Client: The target is an interleukin from flatfish (Pleuronectoidei), possibly just one domain of it: MEHFIGISFWIATLFICLQAKNIPLEDSSIPLMRRYITCEDPESRFYAPTDVKAECMATALECIEIELKGTVKEECTGKMEYLEQAVEFFEIKRKEKCPAPTTPAACECERWPQESFGKFLDKVESLLQQDASAAAQ

The starting design is a 71-residue minibinder: SVKEEFFQQLRVIRKTLLEKKKTATPAQLQIIRELLEENPSIIRAILRASPEDFPRIRQRIFNLRQATNAV

What does the site look like?

Consultant: It is largely acidic and spans helices and loops. The binder's first helix meets target E74, E75, D41 and E43. Its second helix lies along target I66, K69, G70 and T71, and forms salt bridges to E43, E67 and E110. All structures and binding effects here are computed predictions, not measurements.

Client: Binder L47 rests against target K69. What happens with L to K at position 47?

Consultant: The design is disfavored by the calculation. No reliable pose emerges, so I can only infer that a positive charge is unwelcome beside the target's lysine, where leucine offers nonpolar packing.

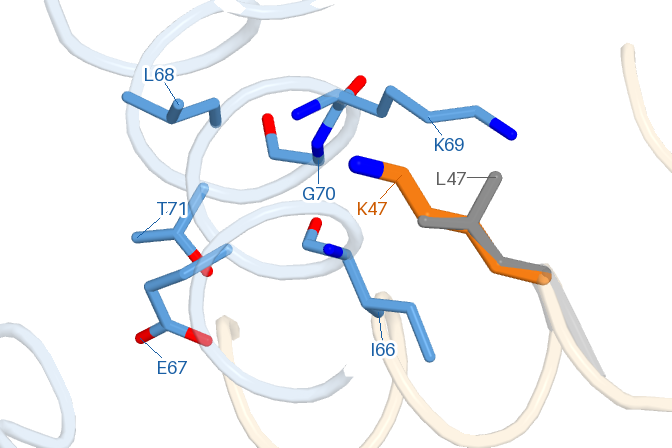
L to K at position 47, overlaid on the earlier pose, with the old side chain gray, the new one orange and target residues I66 through T71 blue. The close-ups each come from a single predicted structure, whose polar contacts are dashed; the discussion ignores those that don't recur across predictions.

Client: And R to H at position 11, where the arginine forms a salt bridge with target E74?

Consultant: That comes out behind the start, and its placement is uncertain. Histidine is shorter and mostly neutral, so it probably cannot pair with the glutamate as well.

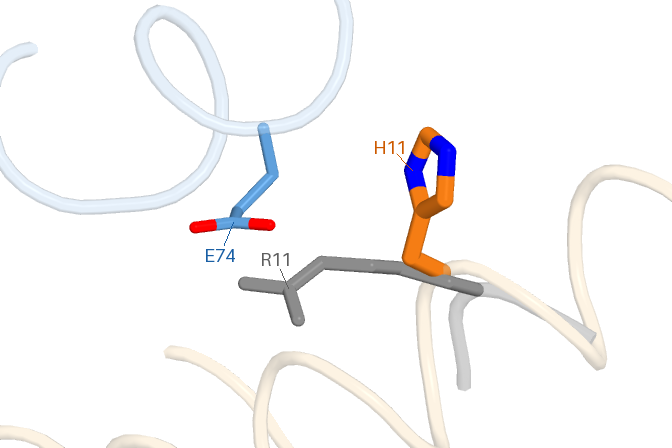
R to H at position 11, with target E74.

Client: Binder R33 pairs with target E43. How does R to W at position 33 fare?

Consultant: It is expected to be a weaker binder than the start. There is no dependable pose to inspect, but the bulky, rigid ring may be hard to accommodate by this acidic loop.

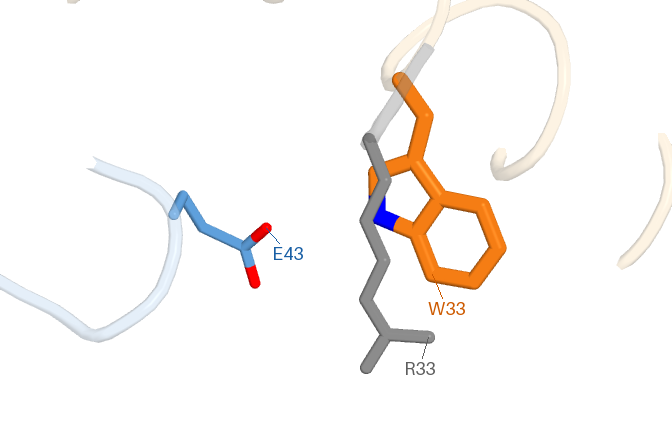
R to W at position 33, with target E43.

Client: What about R to K at position 14? The arginine lies against target E75 and makes a salt bridge with it.

Consultant: The prediction is about level, so the start remains the working design. Lysine keeps both interactions, touches target D41 and hydrogen-bonds to S44. Elsewhere some contacts form and others disappear, including binder R33's salt bridge, so gains and losses may cancel.

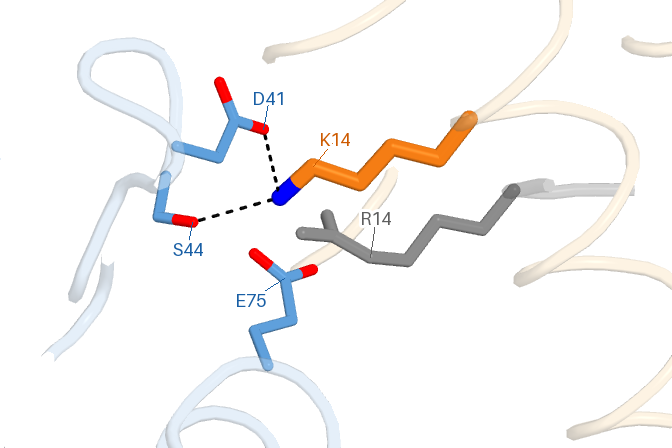
R to K at position 14, with target D41, S44 and E75.

Client: Suppose that same partner of target E75 changes from R to Y at position 14.

Consultant: This comes out ahead and becomes the working design. Tyrosine leans on E75 and hydrogen-bonds to target S44, while binder E37 and N39 gain hydrogen bonds to target Q114 and E75. A positive charge is evidently optional here. The lysine design has those hydrogen bonds too, so the advantage may lie in the ring's broad packing surface.

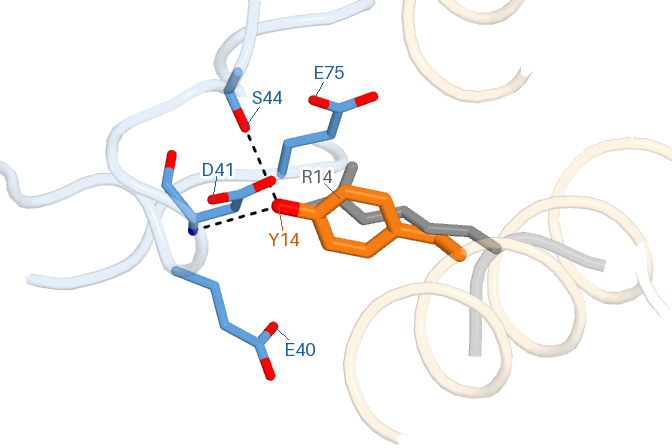
R to Y at position 14, with target E40, D41, S44 and E75.

Client: Binder F7 sits against target E74. What does F to M at position 7 do?

Consultant: The calculation strongly favors it, and M7 joins Y14 in the working design. Methionine touches the same glutamate, while binder Y14 and N39 lose their hydrogen bonds, so the contacts don't explain the gain. Perhaps a flexible chain fits beside E74 more easily than a rigid ring.

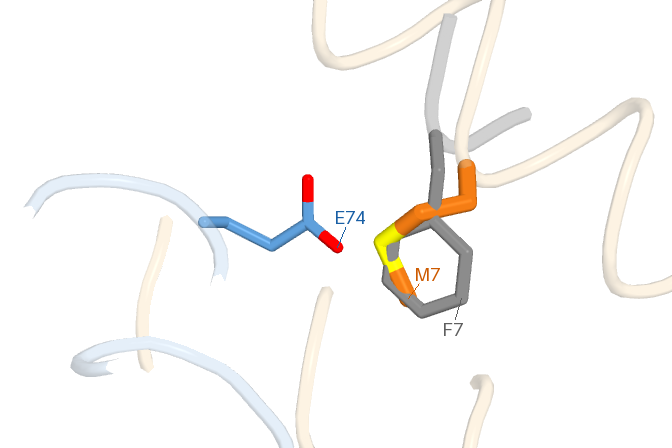
F to M at position 7, with target E74.

Client: Binder N39 now only grazes target E75. How about N to R at position 39?

Consultant: That falls far behind in the prediction. Arginine does pack against E75 and form a salt bridge, but binder Y14 loses its contact there, and binder R44 loses its packing with target Y47 and its hydrogen bond to C63. The new pairing seems to displace more valuable interactions.

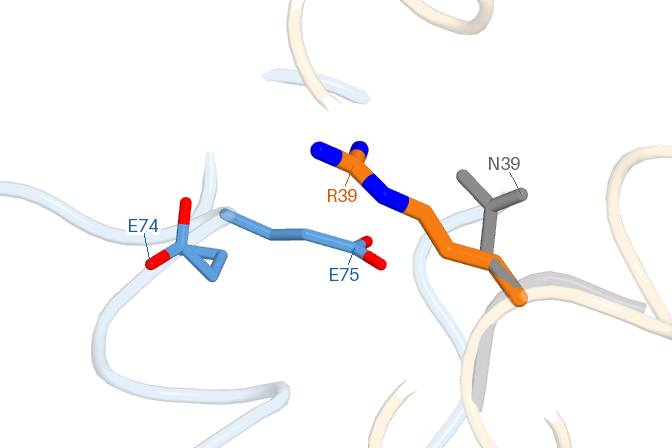
N to R at position 39, with target E74 and E75.

Client: What of K to Y at position 21? The lysine bridges to target D41 and E43.

Consultant: This design is expected to be a much weaker binder, and it cannot be placed with confidence. A neutral ring presumably cannot stand in for a positive charge between neighboring carboxylates.

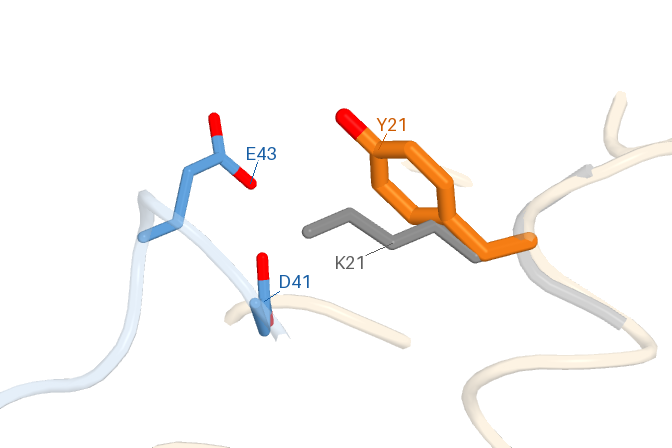
K to Y at position 21, overlaid on the earlier pose, with target D41 and E43.

Client: Binder Y14 rests on target E75. What follows from Y to L at position 14?

Consultant: It is heavily disfavored, with no trustworthy pose. Arginine, lysine and tyrosine all have reach and a polar tip, so leucine may be too short and too nonpolar for these surroundings.

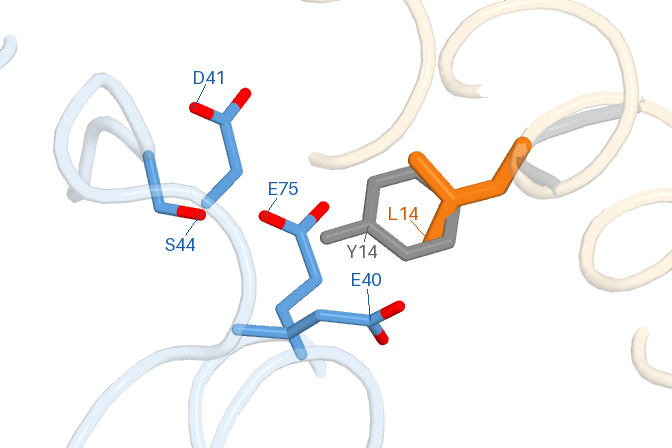
Y to L at position 14, overlaid on the earlier pose, with target E40, D41, S44 and E75.

Client: Binder R44 touches target Y47, C63, I66 and C109, hydrogen-bonds to the C63 backbone and pairs with E67 and E110. What about R to K at position 44?

Consultant: The prediction puts it far behind the working design. The binder adopts a different pose, with lysine touching target I66 and bridging to E108. Charge alone appears insufficient: arginine's flat guanidinium group can pack and donate hydrogen bonds in ways lysine's small amine cannot.

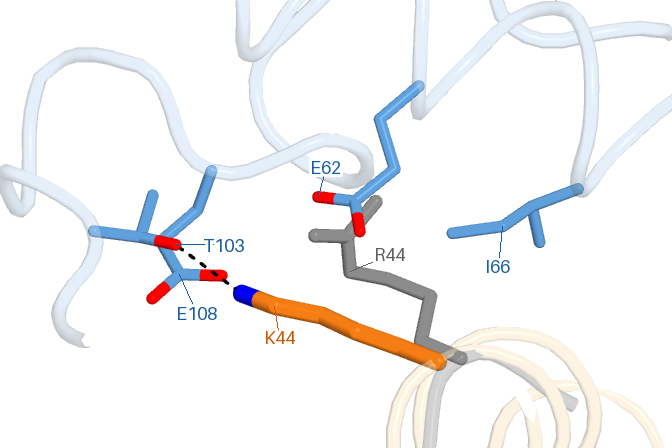
R to K at position 44, with the old binder overlaid on the new pose, and target E62, I66, T103 and E108.

Client: And P to R at position 40? In the working design, the proline contacts target Y47.

Consultant: That is favored by the calculation, so R40 is carried forward with M7 and Y14. It hydrogen-bonds to the backbone of target R45, lies against T71 and E75, and forms a salt bridge with E75. Its length and charge likely let it engage groups that proline cannot, and unlike arginine at position 39, it leaves binder Y14's contact intact.

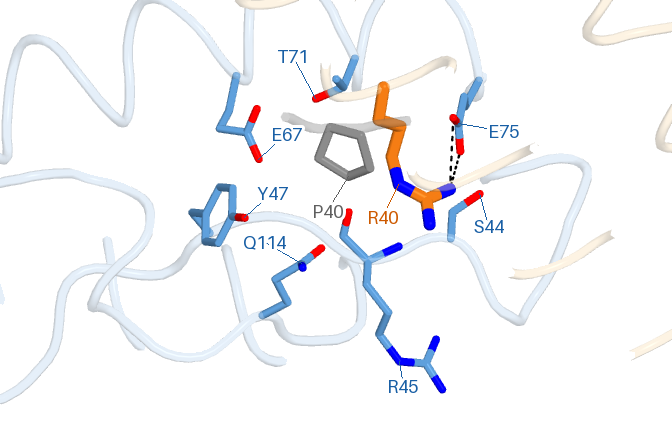
P to R at position 40, with target R45, Y47, T71 and E75.

Client: Binder R33 still pairs with target E43. What happens with R to I at position 33?

Consultant: The predicted result is essentially unchanged, and the working design keeps arginine. Isoleucine makes no lasting target contact, while binder K15 picks up a salt bridge to target E40. The bridge from position 33 thus looks dispensable here, which suggests that tryptophan's trouble is its bulk.

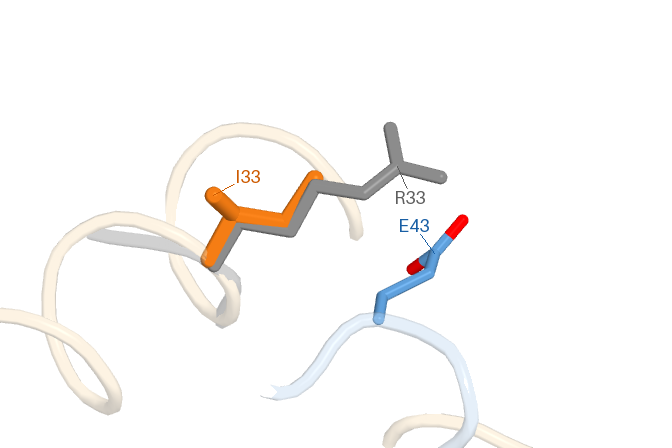
R to I at position 33, with target E43.

Client: How does R to K at position 11 do? That arginine now both packs against target E74 and pairs with its charge.

Consultant: It comes out about even and is not adopted. Lysine hydrogen-bonds to the E74 backbone, binder Y14 touches E74 in place of M7, and binder K15 bridges to target E40. Taken with histidine's result, this suggests that a long, positive side chain is what matters.

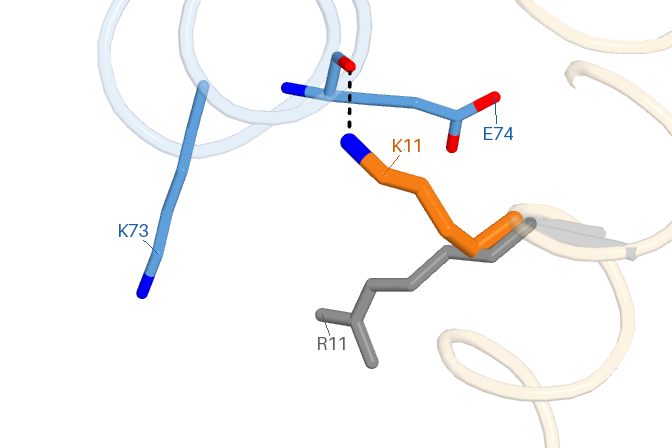
R to K at position 11, with target K73 and E74.

Client: Binder E37 hydrogen-bonds to target Q114. What about E to S at position 37?

Consultant: The calculation has no real preference, so E37 stays. Serine finds no steady partner, and binder M7 slips off target E74. The bond to Q114 probably contributes little.

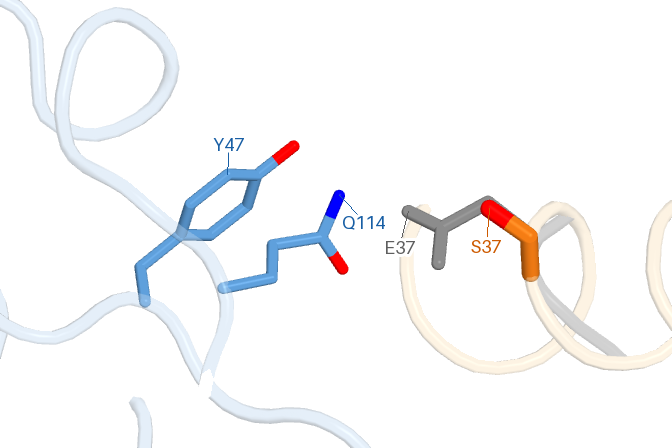
E to S at position 37, with target Y47 and Q114.

Client: And L to F at position 47, where leucine now lies against target I66 and K69?

Consultant: The two designs are roughly tied in the prediction, and leucine is retained. Phenylalanine keeps those contacts and also reaches target G70. There seems to be room for a larger nonpolar group, but no reward for it.

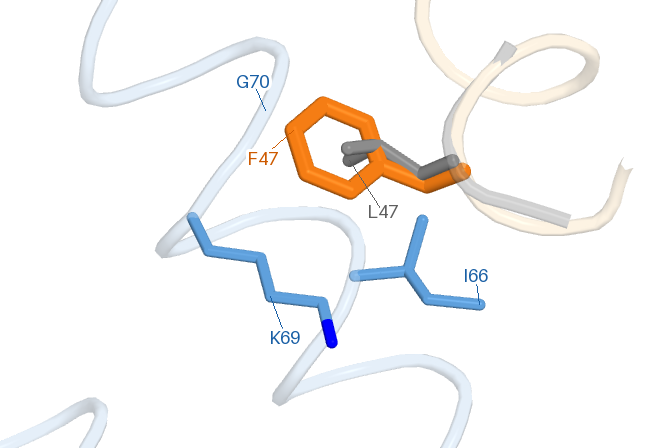
L to F at position 47, with target I66, K69 and G70.

Client: What does K to A at position 21 do, given the lysine's salt bridges to target D41 and E43?

Consultant: A weaker binder is expected. Alanine makes no sustained contact, and binder R33 also loses its bridge to E43. With both a small and a large neutral replacement disfavored, the positive charge is probably what counts.

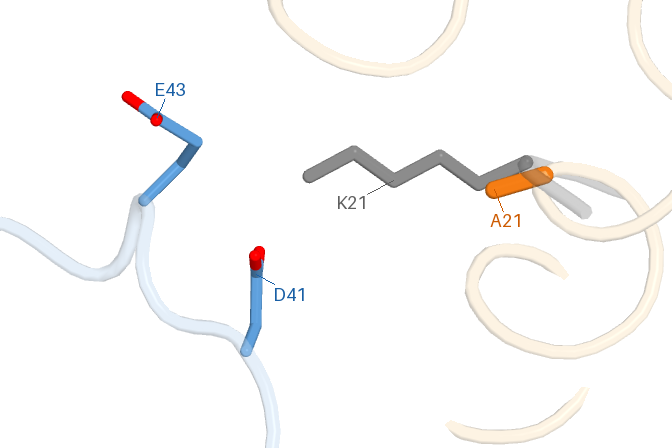
K to A at position 21, with target D41 and E43.

Client: Which design is best overall?

Consultant: The one combining F to M at position 7, R to Y at position 14 and P to R at position 40. It comes out far ahead of the start, with a confidently predicted interface: SVKEEFMQQLRVIYKTLLEKKKTATPAQLQIIRELLEENRSIIRAILRASPEDFPRIRQRIFNLRQATNAV

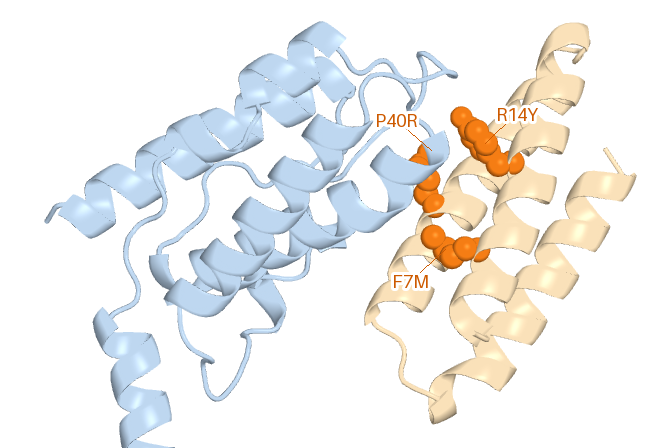
The whole final complex, with the target pale blue, the binder pale orange and the side chains that differ from the start as orange spheres.

Client: So what does this target want from a binder?

Consultant: The predictions favor well-placed positive charges facing its acidic surface. That means lysine at binder position 21 for target D41 and E43, arginine or lysine at 11 for E74, and arginine at 40 for E75 and the R45 backbone. At 44, beside target Y47, I66 and E67, they strongly prefer arginine to lysine.

For packing, they favor methionine at binder position 7 against target E74, tyrosine at 14 against E75, and leucine or phenylalanine at 47 against I66 and K69. Binder L18, I43 and R48 also line the modelled interface, though no change tests them. Positions 33 and 37 can give up their contacts at little predicted cost.

The calculation disfavors neutral residues at 21, histidine at 11, leucine at 14, tryptophan at 33 and lysine at 47. It also disfavors arginine at 39, where an added salt bridge comes with the loss of its neighbors' contacts.